Engineer: What is the target?

Analyst: It is a DUF2249 domain-containing protein from Vibrio, possibly just one domain of it. The site combines a largely nonpolar helical surface with neighboring loops and strands that bring prolines and charged side chains.

Engineer: The target sequence is: MVNVTYLDVSELEPPQPMREICNTLATMSKGTVLHVFHRREPVPLYDMLREKYAFQHQQLQESCHHIYIWHLGDVKCEHYVRTALHANDRT

The starting design, an 86-residue minibinder, is: MARRLSARERAYLERLERLARRIVRLAIREVGGLSPEDFEDDEFMDRVFDRMWRIYDRVSRDMPPDDREDLSAFAIGLQFEWRRRR

A model of the two together, with the target as the first chain:
């Protein structure tokens, strides 16, 4: 139902984290959530995303950041992400 | 979601954004765009952005990793904006 693409950029050197994220988004269909693993919060990325994508950030540890990105208005993807965030909180 | 940025943080990010814009302009000059039709050609613009990333590597190689990351986010934003407007 919801497809999840996992992208771990936490060990890549700049500019590869941003390039990988954006290259993936360029071909991402509706019904897919991009789940990014990053060593920091990519704050400058958010303004670029706001027109076409929804996103949610969760910091699990100091250098463990999760970013979920999906097409704006995709309610199934939004529900998936909300459920995933609650599951992480339970641990 | 995003925390408020201090005036110092905002000025710093604005400086990086200006640097990213200069990098793109230099890439255009080096590739040799001379007419408006060039900017509608996907192959030409691919060459511009490939050159932009090479210039980025040269300019940013002595910068701390967090600074390089923020600069790269502004650079990719310009590339993404170009694709959106087409």
């Amino acid at each position: 139902m919801v497809n999840v693409t996992y992208l771990d950029v936490s060990e890549l050197e700049p500019p590869q984290p941003m390039r990988e994220i954006c290259n993936t988004l360029a071909t991402m269909s509706k019904g897919t959530v991009l789940h990014v693993f990053h060593r920091r919060e990519p704050v400058p990325l958010y303004d670029m995303l706001r027109e076409k994508y929804a996103f949610q950030h969760q910091q699990l540890q100091e250098s463990c950041h999760h970013i979920y990105i999906w097409h704006l208005g995709d309610v199934k993807c939004e529900h998936y992400v909300r459920t995933a965030l609650h599951a992480n909180d339970r641990t | 979601m995003a925390r408020r940025l201090s005036a110092r943080e905002r000025a710093y990010l604005e400086r990086l954004e200006r640097l990213a814009r200069r990098i793109v302009r230099l890439a255009i000059r080096e590739v040799g765009g001379l007419s408006p039709e060039d900017f509608e050609d996907d192959e030409f613009m691919d060459r511009v952005f490939d050159r932009m990333w090479r210039i980025y590597d040269r300019v940013s190689r002595d910068m701390p990793p967090d600074d390089r990351e923020d600069l790269s986010a502004f650079a990719i934003g310009l590339q993404f904006e170009w694709r959106r407007r087409r």

How do they meet?

Analyst: Mostly through the binder's fourth helix, with help from its third. All structures and binding effects here are computed rather than measured. Each step is compared with the incumbent, the best design so far.

Engineer: What does A73L do, in the binder's fourth helix?

Analyst: It underperforms in silico. The alanine rests against target M18 and P44, whereas the leucine variant cannot be placed reliably. A small side chain may suit this spot better. The starting design remains the incumbent.

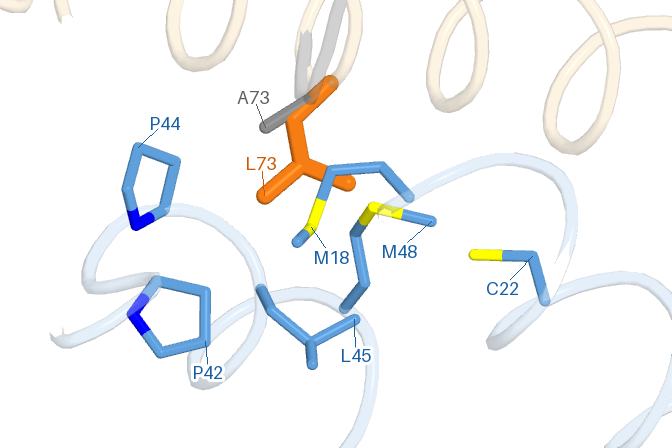
A73L beside target M18 and P44, with the old side chain gray, the new one orange and target residues blue. The close-ups each come from a single predicted structure, whose polar contacts are dashed; the text counts only contacts that most of the models share.

Engineer: What about D66H, E69K and D70A, along the same helix?

Analyst: Together they underperform by a wide margin in silico, with no dependable binding arrangement. Binder D66 forms salt bridges with target R39 and R40, D70 pairs with R40, and E69 hydrogen-bonds to target H38. Removing three acids and adding a lysine probably suits this basic patch poorly, though their effects cannot be separated.

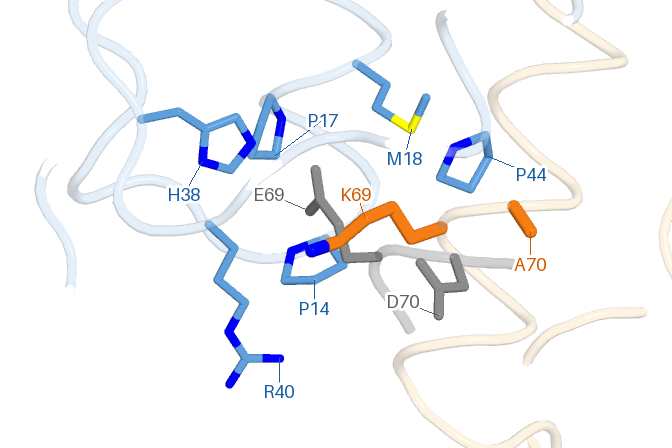
E69K and D70A near target H38, R40 and P44.

Engineer: And P65W, just before those acids?

Analyst: It greatly outperforms the incumbent in silico. The proline only grazes target P14 and R39. Tryptophan lies against target P14, H38, R39 and R40 and hydrogen-bonds to E13. Its broad ring and NH group plausibly provide both surface coverage and a polar anchor. Binder R68 also gains a salt bridge to target E13. P65W is carried forward.

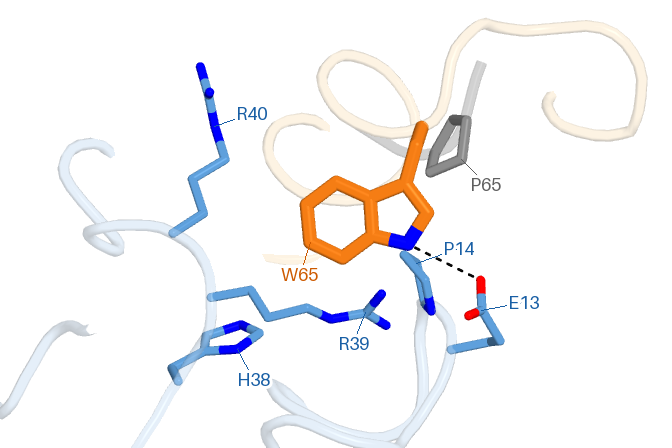
P65W among target E13, P14, H38, R39 and R40.

Engineer: How do Y56V, I76V and F80N fare?

Analyst: In silico, they underperform badly. In the third helix, valine loses the tyrosine's contact with target P15. In the fourth, V76 keeps target M18 and C22 but loses R19, and N80 touches only target M48, where phenylalanine reaches C22, L49 and Y53. All three side chains shrink, so reduced nonpolar coverage is a likely cause.

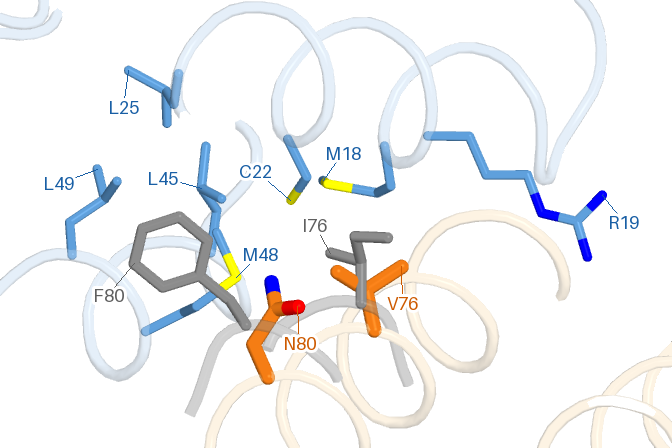
I76V and F80N near target M18, R19, C22, M48 and L49.

Engineer: Next come M1Y, Y56H and D66Q. What happens?

Analyst: This set underperforms in silico. Tyrosine at the binder's previously unengaged N-terminus finds target Y46, and H56 still meets target P15. Q66 stays against target R40 but, being neutral, loses the salt bridge. That loss may contribute, although this step does not isolate it.

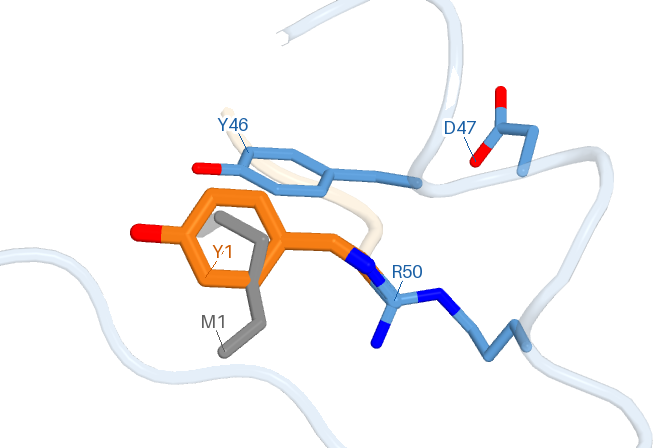
M1Y near target Y46, D47 and R50, with the old binder laid onto the new pose.

Engineer: What of E17K, in the first helix, with W65F and I76L?

Analyst: The combination heavily underperforms in silico. Binder E17 skims target M48, while K17 has no lasting partner in this variant. F65 lacks tryptophan's NH and loses both the hydrogen bond to target E13 and the contact with H38. L76 loses target C22. Those losses could explain the drop, but no single substitution can be blamed.

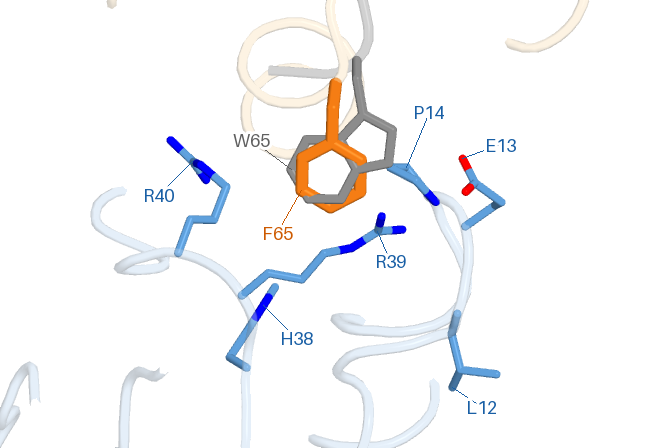
W65F beside target E13, P14, H38, R39 and R40.

Engineer: Suppose the substitutions are E69S, D70N and F80L.

Analyst: They fall far behind, underperforming in silico. Serine gives up the hydrogen bond to target H38 and only brushes P14 and M18. Asparagine keeps target P44 but loses the salt bridge to R40. Leucine retains target C22 without reaching L49 or Y53. Both the polar and nonpolar parts of the interface seem to suffer.

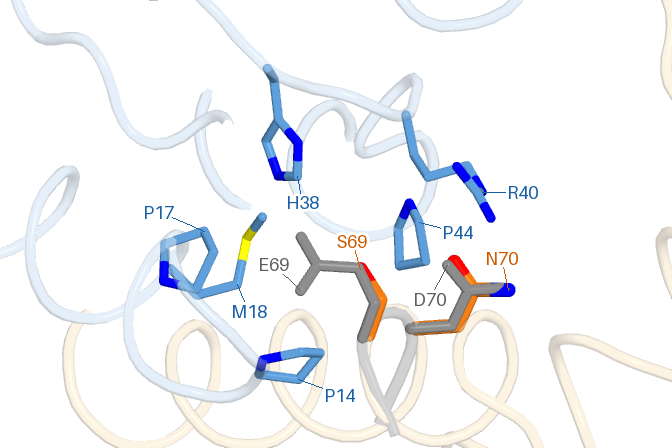
E69S and D70N near target P14, M18, H38, R40 and P44.

Engineer: What does D70V do alone?

Analyst: It underperforms severely in silico. Aspartate pairs with target R40 while touching P44, and with valine the binder's position becomes uncertain. As a lone substitution, this ties the loss to position 70. Missing charge is the likely reason, consistent with the alanine and asparagine variants.

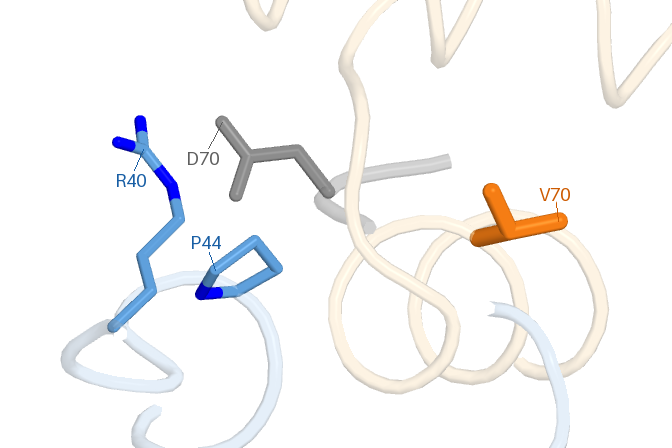
D70V beside target R40 and P44, with the variant laid onto the earlier design's pose.

Engineer: How about Y56W, A73I and G77W?

Analyst: The trio underperforms in silico. Each adds contact: W56 reaches target P14 as well as P15, I73 adds target P42 and M48, and W77 meets target C22 and M48, where glycine hardly engages. Elsewhere, binder W53 loses target R19, binder R68 loses target E13, and binder F80 loses target L49. Extra bulk in the middle of the fourth helix may disturb the surrounding fit.

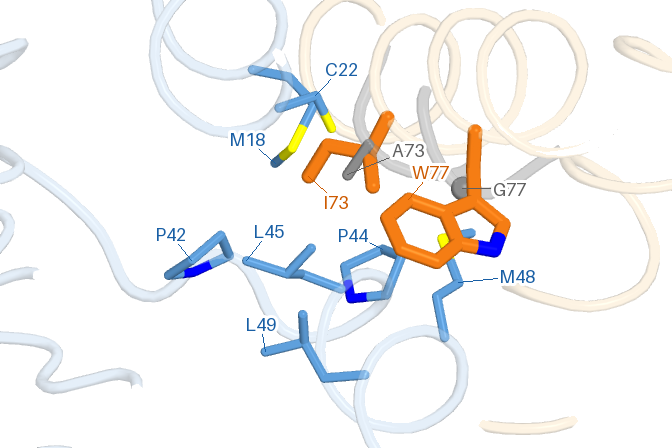
A73I and G77W near target M18, C22, P42, P44 and M48.

Engineer: And L13H, W53E and E69K?

Analyst: They underperform sharply in silico, leaving no trustworthy model of the complex. In the incumbent, binder L13 lightly touches target V43 and P44, binder W53 covers target P15 and R19, and binder E69 hydrogen-bonds to target H38. Losing an aromatic ring and placing a positive charge near target R40 are both plausible causes.

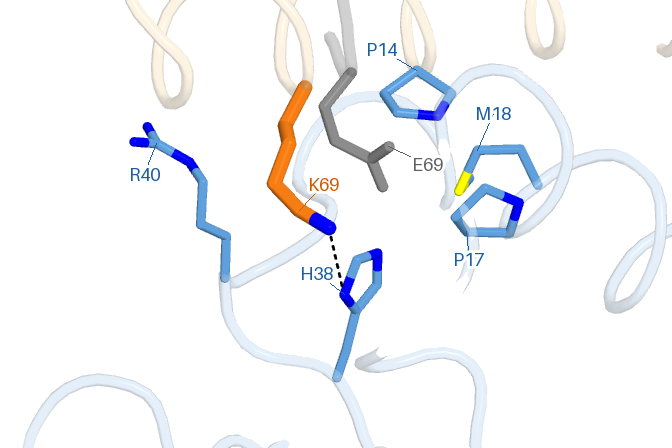
E69K near target P14, P17, M18, H38 and R40.

Engineer: What comes of E17K, Y56W and E81Q?

Analyst: This group outperforms the incumbent by a large margin in silico. K17 now forms a salt bridge with target D47, and W56 spans target P14 and P15. Q81 hydrogen-bonds to the backbone of target M48, where glutamate has no steady partner; an amide can donate a hydrogen bond, unlike a carboxylate. These gains apparently outweigh binder R68 losing target E13 and binder E14 sitting near the like-charged target D47. E17K and Y56W also appear in losing combinations, so credit belongs to the set. All three are carried forward.

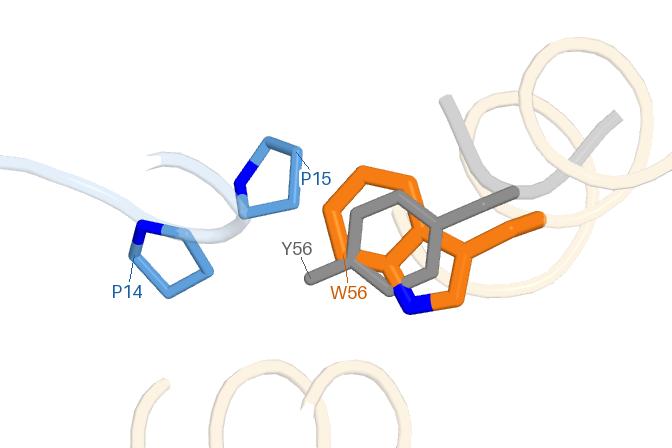
Y56W beside target P14 and P15.

Engineer: What happens with E69D?

Analyst: It roughly ties the incumbent in silico. The shorter acid loses target P17 and M18, but keeps the H38 hydrogen bond and gains a salt bridge to R40. The trade appears even, and E69 stays.

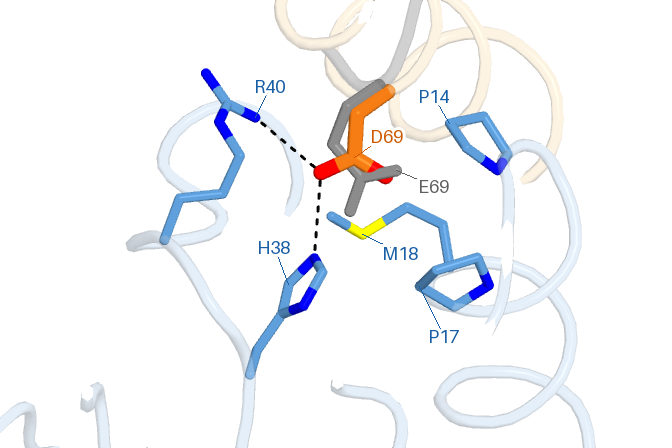
E69D among target P14, P17, M18, H38 and R40.

Engineer: And R3A, in the binder's N-terminal loop?

Analyst: Performance in silico is essentially unchanged. Arginine only brushes target E41, and alanine makes no lasting contact, so the position seems to contribute little. R3 stays.

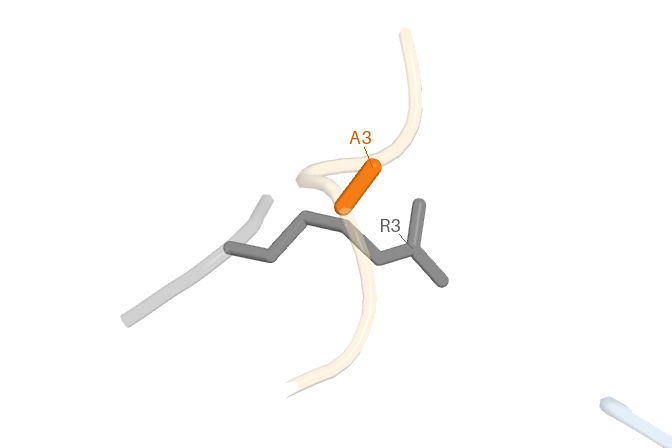
R3A, with the old binder laid onto the new pose and no target residue close enough to draw.

Engineer: What if A2P and W53F accompany E69D?

Analyst: That variant underperforms in silico. Binder P2 grazes target H57, and F53 keeps the tryptophan's contact with target P15. D69 pairs with target R40 but now lacks the H38 hydrogen bond, while binder W65 loses target H38 and R40. Since E69D alone is neutral, the other substitutions or their combination with it probably account for the decline.

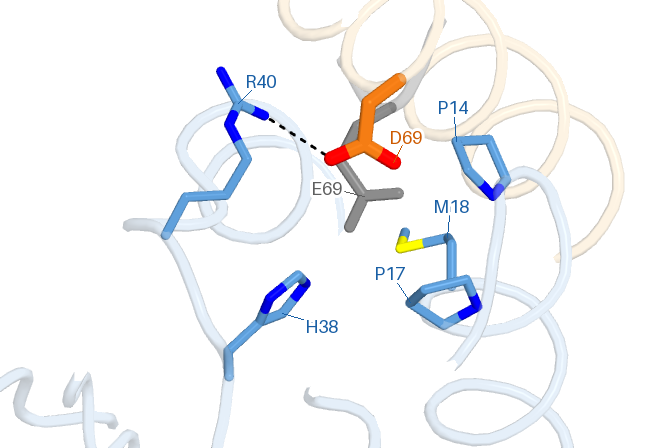
E69D near target P14, H38 and R40.

Engineer: How do W65E, A73L and G77I compare?

Analyst: In silico, they underperform the incumbent. E65 gains a salt bridge to target R39 but loses the tryptophan's contacts with E13, H38 and R40. L73 touches the same target residues as alanine, and I77 meets target M48. Binder K17 also loses its salt bridge to target D47. The added charge and bulk apparently fail to compensate.

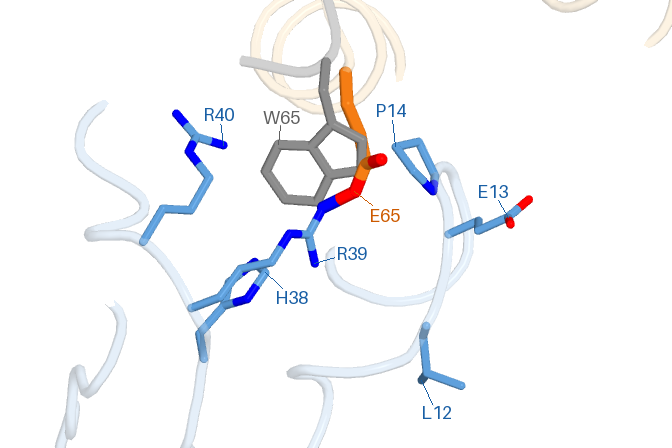
W65E beside target E13, P14, H38, R39 and R40.

Engineer: What about R84N, near the end of the fourth helix?

Analyst: It performs about level with the incumbent in silico. Asparagine keeps contact with target K52 but loses the hydrogen bond to Y53, and binder F80 loses target L25. These contacts at the edge appear dispensable. R84 stays.

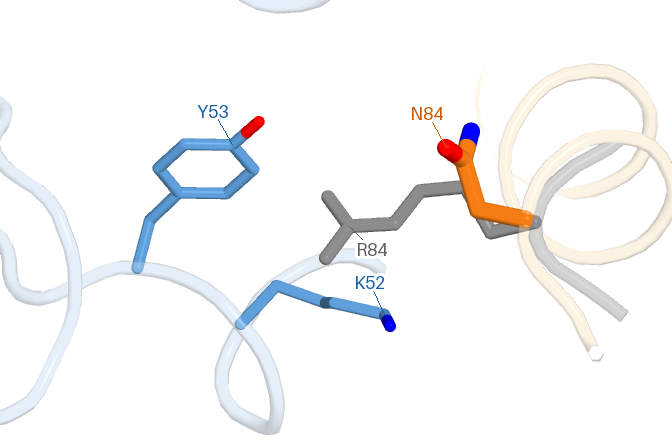
R84N beside target K52 and Y53.

Engineer: Which design is best overall?

Analyst: The one carrying E17K, Y56W, P65W and E81Q. It far outperforms the starting design in silico, with a confidently predicted interface. Its sequence is: MARRLSARERAYLERLKRLARRIVRLAIREVGGLSPEDFEDDEFMDRVFDRMWRIWDRVSRDMPWDDREDLSAFAIGLQFQWRRRR

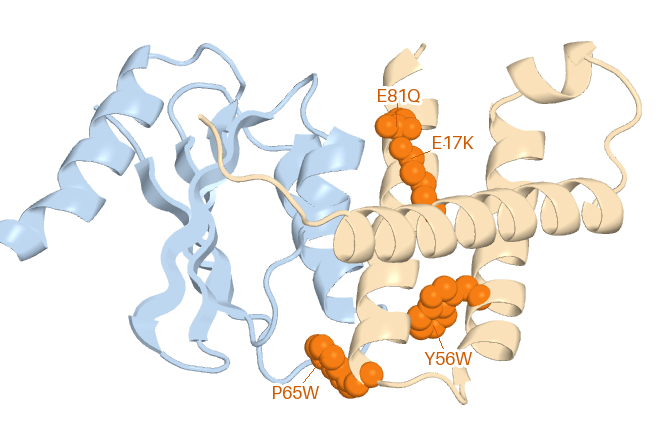
The final complex, with the target pale blue, the binder pale orange and side chains that differ from the start as orange spheres.

Engineer: So what does this target want from a binder?

Analyst: The predictions favor a fourth helix with tryptophan at 65, covering the target's P14 and H38 to R40, followed by acids facing that basic patch. The evidence is clearest for W65 and D70. Position 69 accepts either glutamate or aspartate, while support for D66 comes only from combined substitutions.

Farther along, they favor small residues at binder positions 73 and 77, with I76 and F80 covering the nonpolar surface around target M18, C22 and L49. Binder W53 and W56 supply rings against the target's proline loop. Binder K17, facing target D47, and Q81, facing the target M48 backbone, are favored as a set with W56.

The predictions argue against removing or reversing the acidic charges, trimming the large nonpolar side chains, or adding bulk at 73 and 77 merely to gain contacts.